Q: What chemical problem does this site on the Cupin 2 conserved barrel domain protein from Protofrankia pose for a nanobody?

A: Its strands and loops mix greasy isoleucines and prolines with charges of both signs. A binder has to cover the nonpolar patches without stranding a charged group. All structures and binding effects here are inferred by computation, not measured.

Q: Here is the target: MHVSVTAGTALPHDVEATLVRQGLRPYRWSAGPGEIFDEHTHAQHKVLFCVNGKIIFRVGGTDWPMRPGDRLDLPANTRHEAIAGPAGATCVEAFLPATGPQPGDVSV

And the starting nanobody, our first reference: QVQLVESGGGLVQPGRSLRLSCAASGYTIGLYTIAWYRQAPGKQRELVASIDYIGDTDYADSVKGRFTISRDNGKNTVYLQMNSLKPEDTAVYYCNVAFKNYWGQGTQVTVSS

Modelled complex:
């Protein structure tokens, strides 16, 4: 299981509703210009969509840039950090429960 | 050891152009996100422009349409082309690698009549 960024098409206006219909609990957040998210992990697999702006994730010394429409898959217990671009970023994310949708079942 | 050296600053009249360079050594810039920052006296450092390893660029609203970041991997150098300069662009300009603290001395840009 590996980190990946998948390029996407235009996101639906209500990405959250789409994810809820798929059994997830989405969370929307925004970051200001250049805002840094210090390195950390999550116990569950995270799916994250860039909705606006730019955000770059770093995993294992590799940069994973995201534009609006892009999807990030972060496997469980993967160390990562992030920085928002010069105009900030807005993202929607959800964690995959152990008994529920798998990464391949999630689409928007 | 990584070094980033900024150059190309100067004193120019409003409306003129300058091109800044950020030469890297000990580091292959093509693998990472490189960004330009600026800091005016008494102000916080501001992220101005970024270029990721794919070559995708992004800009602060205050400079969009006037500034262009670019990269020459063969020369291991990142550039900032600054057109239509305004007095508000007066600052020391720095380049840096995303997620790193390789801050050098920077290069002064002064836009004044």
């Amino acid at each position: 299981m590996h980190v990946s960024v998948t390029a996407g098409t235009a996101l639906p206006h209500d990405v959250e509703a789409t994810l809820v219909r798929q059994g997830l609990r989405p969370y929307r957040w925004s970051a200001g210009p250049g805002e840094i998210f210090d390195e950390h992990t999550h116990a569950q697999h995270k799916v994250l969509f860039c909705v606006n702006g730019k955000i770059i994730f770093r995993v294992g010394g590799t940069d994973w840039p995201m534009r609006p429409g892009d999807r990030l898959d972060l496997p469980a217990n993967t160390r990562h950090e992030a920085i928002a671009g010069p105009a900030g970023a807005t993202c929607v994310e959800a964690f995959l429960p152990a008994t529920g949708p798998q990464p391949g079942d999630v689409s928007v | 050891q990584v070094q980033l050296v900024e150059s190309g600053g100067g004193l120019v009249q409003p409306g003129r152009s300058l091109r800044l360079s950020c030469a890297a050594s000990g580091y292959t810039i093509g693998l990472y996100t490189i960004a330009w920052y600026r800091q005016a006296p008494g102000k916080q450092r501001e992220l101005v422009a970024s270029i990721d390893y794919i070559g995708d660029t992004d800009y602060a609203d205050s400079v969009k349409g006037r500034f262009t970041i670019s990269r020459d991997n063969g020369k291991n150098t990142v550039y900032l082309q600054m057109n239509s300069l305004k007095p508000e662009d007066t600052a020391v300009y720095y380049c840096n690698v995303a997620f790193k603290n390789y801050w050098g001395q920077g290069t002064q840009v002064t836009v004044s009549s």

Numbering runs sequentially along each chain, with no antibody scheme. What does D58T in the binder's CDR2 do?

A: It brings a large predicted loss. D58 rests against target K54 and P86, whereas the threonine variant finds no reliable binding position. Removing a negative charge beside that lysine may be the cause.

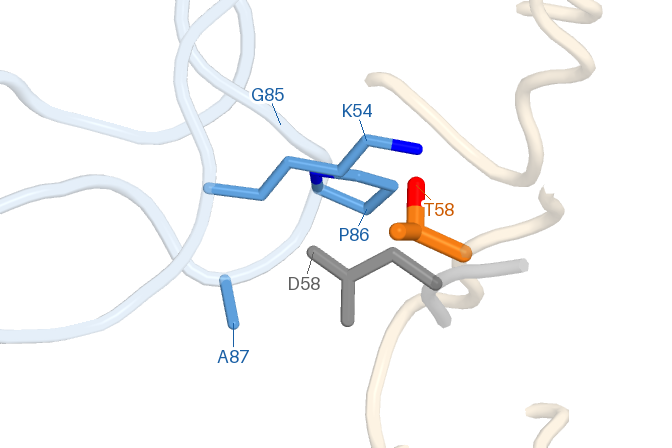
D58T near target K54 and P86, with the old side chain gray, the new one orange and target residues blue. Each close-up shows one of several predicted models, with close polar atoms joined by dashes; the text counts only contacts that most of the models share.

Q: And Y59W, next door?

A: Predicted affinity falls. Either ring only grazes target P86 and A87, and binder F99 adds a contact with target D63. These contacts don't explain the drop.

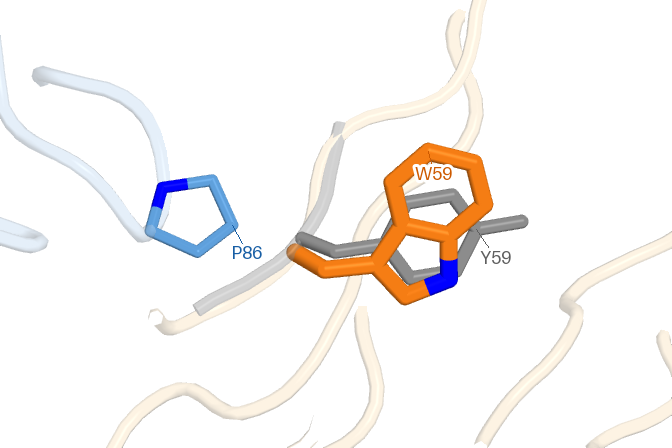
Y59W beside target P86.

Q: What about Y53F+D56K+F99M?

A: This variant is a far poorer predicted binder, with no dependable pose. In the reference, Y53 lies on target D63 and P65, D56 forms salt bridges with target K54 and R67, and CDR3's F99 covers target I56, R58 and E81 through I83. Putting lysine between positive charges is a plausible culprit, but no swap is isolated.

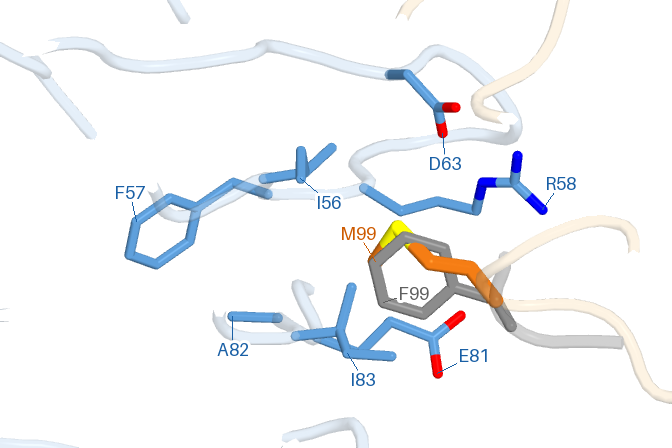
F99M near target I56, R58 and I83, with the variant overlaid on the earlier design's pose.

Q: How does T33V+D58P fare?

A: It comes out far behind in the prediction, again without a settled pose. CDR1's T33 hydrogen-bonds to target D63 through both backbone and side chain, and valine lacks the hydroxyl. Proline removes the acid beside target K54 and constrains the backbone. Either could matter.

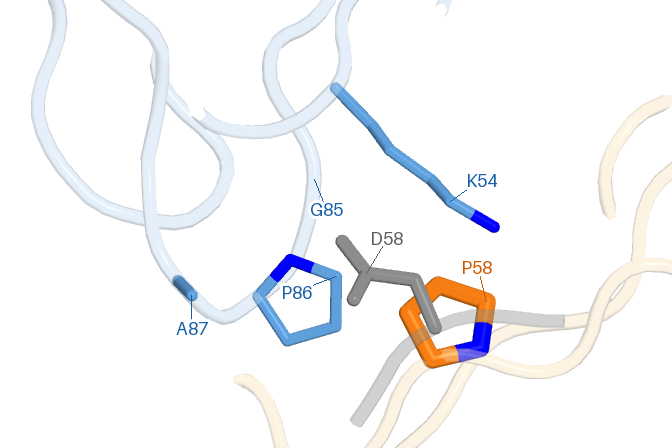
D58P near target K54 and P86.

Q: And S50G+D56E, both in CDR2?

A: The pair is predicted to bind more weakly. Glycine keeps little of serine's contact with target P86. The longer glutamate still pairs with target R67 but loses K54, so reach may matter as well as charge, though the two effects can't be separated.

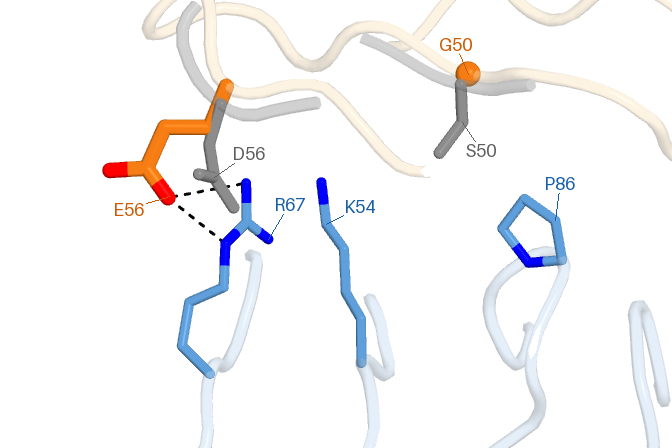
D56E and S50G with target K54, R67 and P86.

Q: What does Y53N do?

A: Predicted affinity rises sharply, making this the reference. Tyrosine lay against target D63 and P65. Asparagine instead hydrogen-bonds to the backbone of D63, while binder I54 takes over packing on P65. A small amide seems to suit this exposed backbone better than a ring.

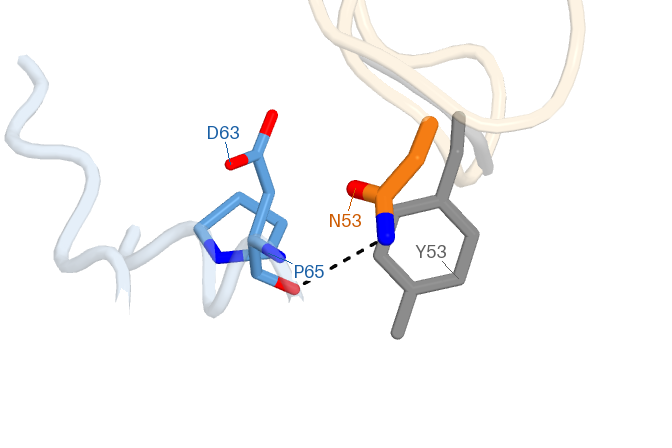
Y53N beside target D63 and P65.

Q: What happens with T33K?

A: The predicted loss is large, and no trustworthy pose emerges. T33 now touches target I56 as well as bonding to D63. Lysine might seem a natural partner for that aspartate, but is probably too long for the space.

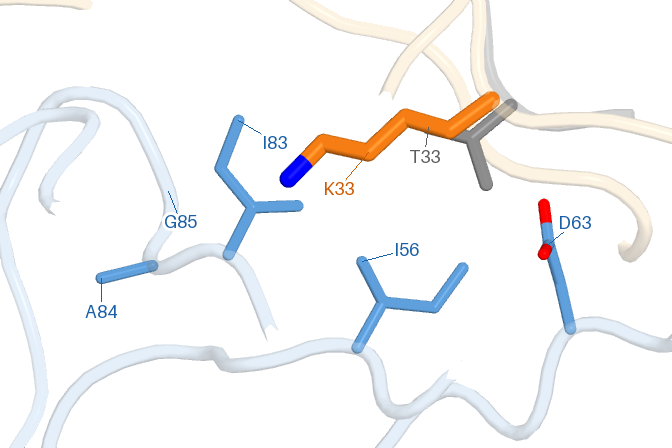
T33K near target I56, D63 and I83.

Q: And A98L, in CDR3?

A: Predicted affinity is essentially unchanged, so the reference stays. Leucine packs against target I56 and I83, and framework L47 reaches target G34. However, alanine's backbone hydrogen bond to target R58 disappears, as does binder T33's contact with I56. The changes may cancel.

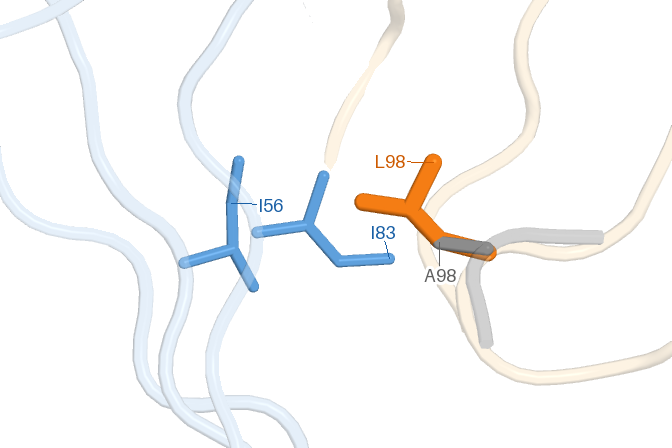
A98L with target I56 and I83.

Q: What about Y32V+D58Y+A98E?

A: That variant is predicted to bind much more weakly. Valine sits closer to target R58 and D63 than Y32 did, E98 keeps the backbone bond to R58, and binder L31 adds one to D63. Y58 still meets target P86, but binder S50 no longer does. Losing the acid at 58 is a suspect, given D58T, though three swaps share the result.

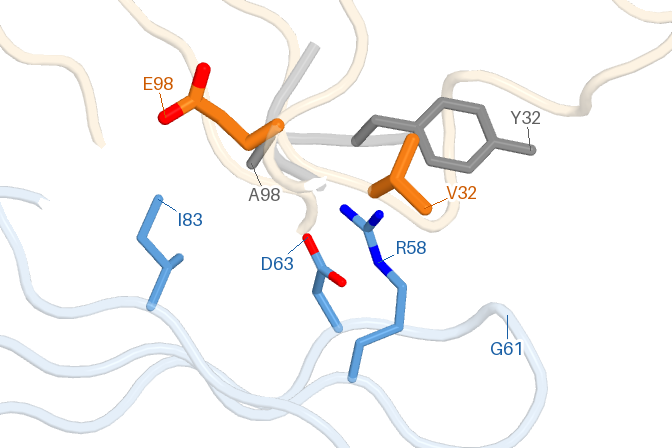
Y32V and A98E near target R58, D63 and I83.

Q: What does N53G do?

A: It is a poorer predicted binder. Glycine loses the bond to target D63's backbone. Binder T33 also gives up its side-chain bond to D63 and its contact with target I56, and binder I54 leaves target P65, although Y32 gains contact with target R58. Asparagine apparently steadies its neighbors, so smallness alone isn't enough.

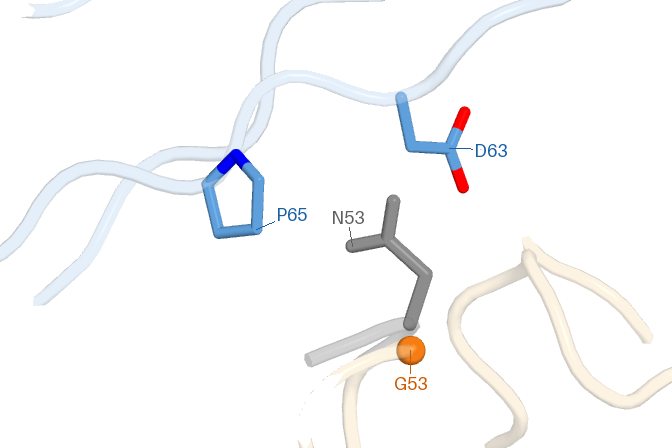
N53G beside target D63 and P65.

Q: And G55S+K100E?

A: This pair is a predicted gain and becomes the reference. CDR3's K100 sat close to target R58, positive against positive, whereas glutamate forms a salt bridge with it. Binder F99 also picks up target D63. Position 55 makes no lasting target contact either way, so charge reversal is the likelier explanation, though it isn't tested alone.

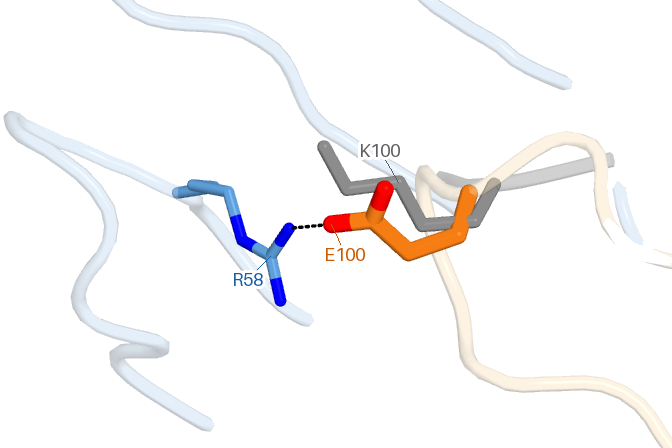
K100E beside target R58.

Q: How does S50R+D56Y fare?

A: It comes out behind in the prediction. Arginine trades serine's contact with target P86 for packing on I56 and hydrogen bonds to the backbone of I83 and A84. Tyrosine still lies on target R67, but the salt bridges from binder D56 and D52 to target K54 both vanish. A new backbone bond from binder T57 to K54 seemingly can't make up for them.

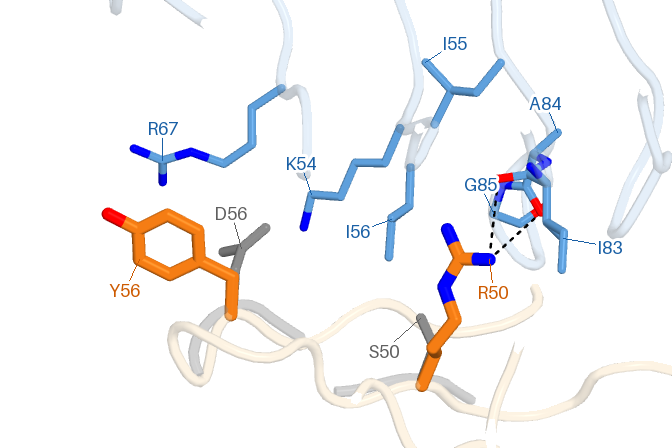
S50R and D56Y with target K54, I56, R67, I83 and A84.

Q: What about T33S?

A: Predicted affinity falls. Serine keeps the hydrogen bonds to target D63 but, lacking threonine's methyl, loses target I56. Binder F99 also leaves D63, while A98 regains its backbone bond to target R58. The lost packing may be the cost in this setting.

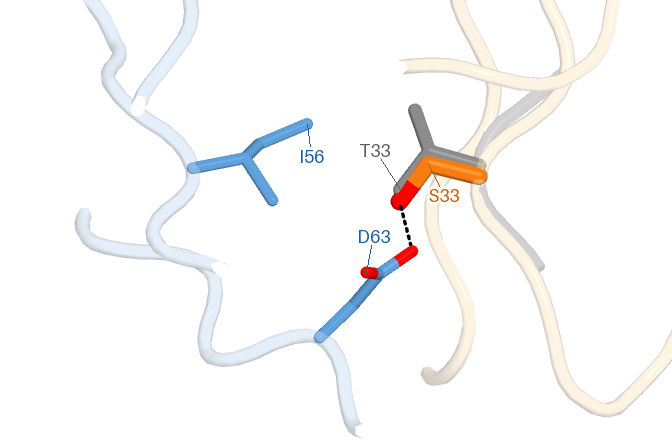
T33S with target I56 and D63.

Q: And Y32K+T33S+A98L?

A: Together they make a better predicted binder, the new reference. Position 32 still only brushes the target, and S33 again keeps D63 while losing I56. L98 packs on target I83, and binder N53 adds packing on D63. Separately, T33S was a predicted loss and A98L neutral on an earlier reference. Leucine may compensate for the missing methyl, or lysine may favor the nearby aspartate; neither is established.

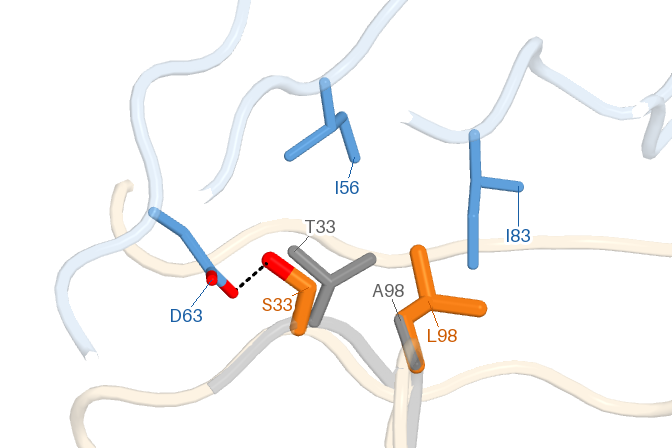
T33S and A98L with target I56, D63 and I83.

Q: What does N53H+D58Y+E100Q do?

A: Predicted affinity falls steeply, and the variant has no convincing pose. It replaces the amide bonded to target D63, the acid beside target K54 and the acid paired with target R58. Blame can't be assigned to any one swap.

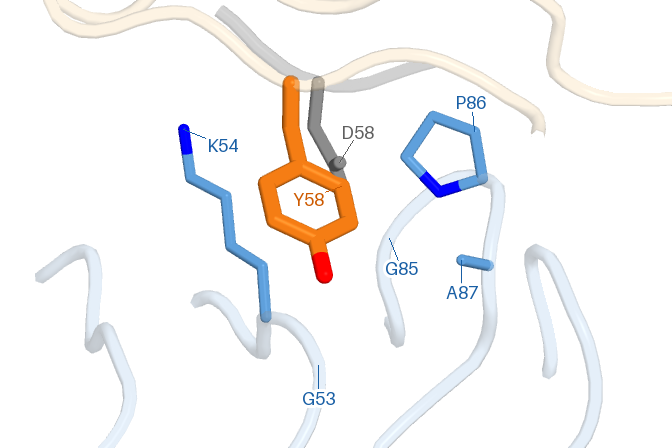
D58Y near target K54 and P86.

Q: And Y59V?

A: The prediction is about level, and the reference stands. Valine skims target P86 and A87 as tyrosine did, although binder S33 loses its backbone bond to target D63. The ring seems dispensable here.

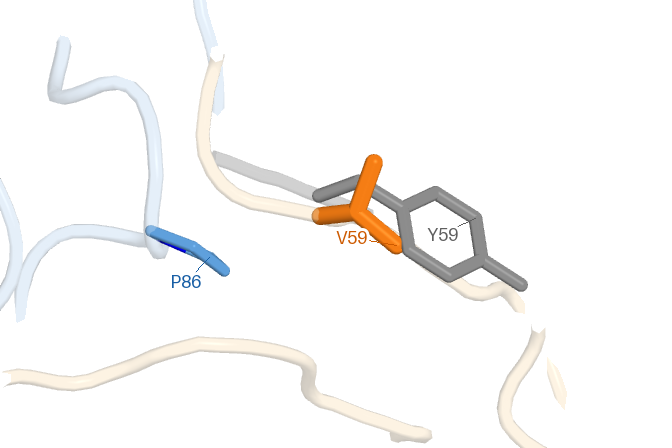
Y59V beside target P86.

Q: How about F99L?

A: Predicted affinity hardly moves, so F99 stays. Leucine keeps target R58 and E81 through I83, exchanging I56 for I36. This patch appears to accept a bulky nonpolar side chain without requiring an aromatic one.

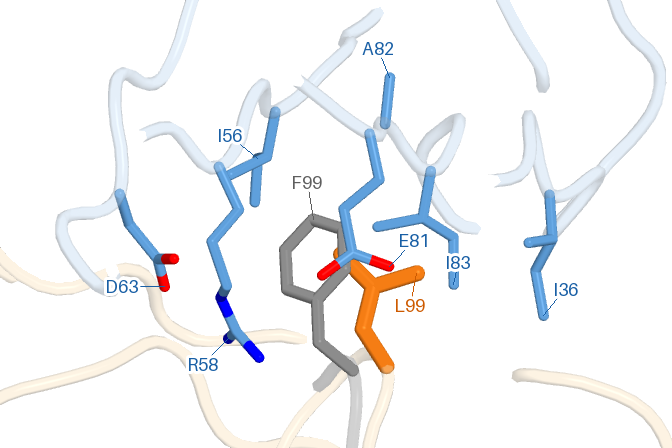
F99L among target I36, I56, R58 and I83.

Q: And S50H+Y59E+F99M?

A: The result is a predicted loss. Histidine keeps target P86, reaches I56 and hydrogen-bonds to K54, but binder D52 stops packing on that lysine. E59 remains peripheral, M99 loses target I56, and binder S33 loses its backbone bond to target D63. Histidine may crowd the acids around K54, but its effect isn't isolated.

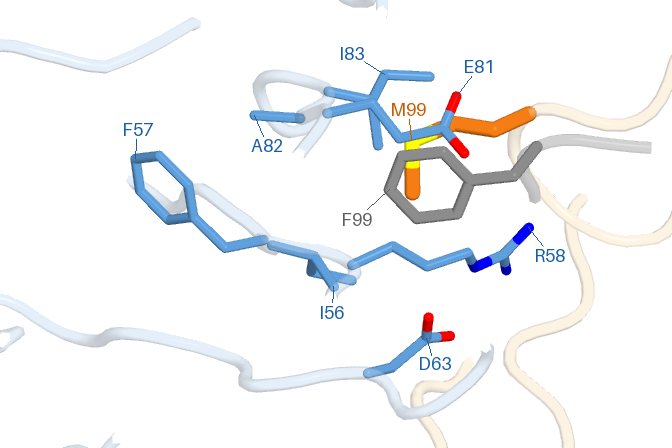
F99M near target I56, R58 and I83.

Q: Which design is best overall?

A: The one carrying Y32K+T33S+Y53N+G55S+A98L+K100E, which is predicted to bind far more tightly than the start, with a confidently modelled interface. Its sequence is: QVQLVESGGGLVQPGRSLRLSCAASGYTIGLKSIAWYRQAPGKQRELVASIDNISDTDYADSVKGRFTISRDNGKNTVYLQMNSLKPEDTAVYYCNVLFENYWGQGTQVTVSS

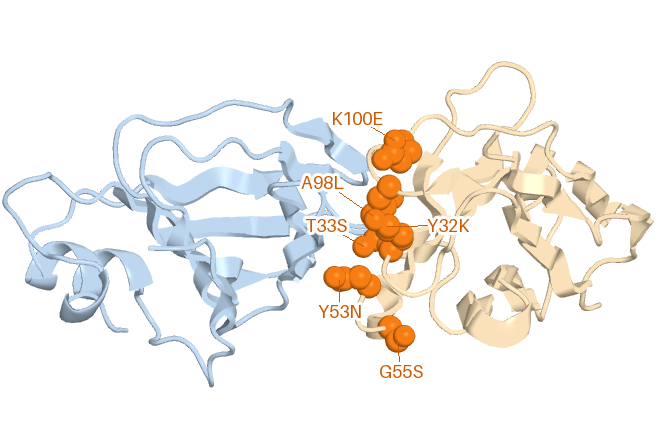
The final complex, with the target pale blue, the binder pale orange and side chains that differ from the start as orange spheres.

Q: What does this target want from a binder?

A: The predictions favor acids facing its positive charges: binder D52, D56 and D58 around target K54, with D56 also reaching R67, and binder E100 against target R58. Target D63 is best met by small hydrogen-bonding groups, asparagine at binder 53 and a hydroxyl at 33. Threonine is preferred there when compared alone, while serine does well alongside K32 and L98.

They also favor nonpolar cover: phenylalanine or leucine at binder 99 over the target strand around I83, with L98 beside it, binder I54 on target P65, and binder L47 and S50 on target P86.

Swaps to avoid are those that remove the acid at binder 58, put lysine at 33 or tryptophan at 59, or leave 53 as tyrosine or glycine. Replacing S50 or D56 also looks unfavorable, though that evidence comes only from combined swaps.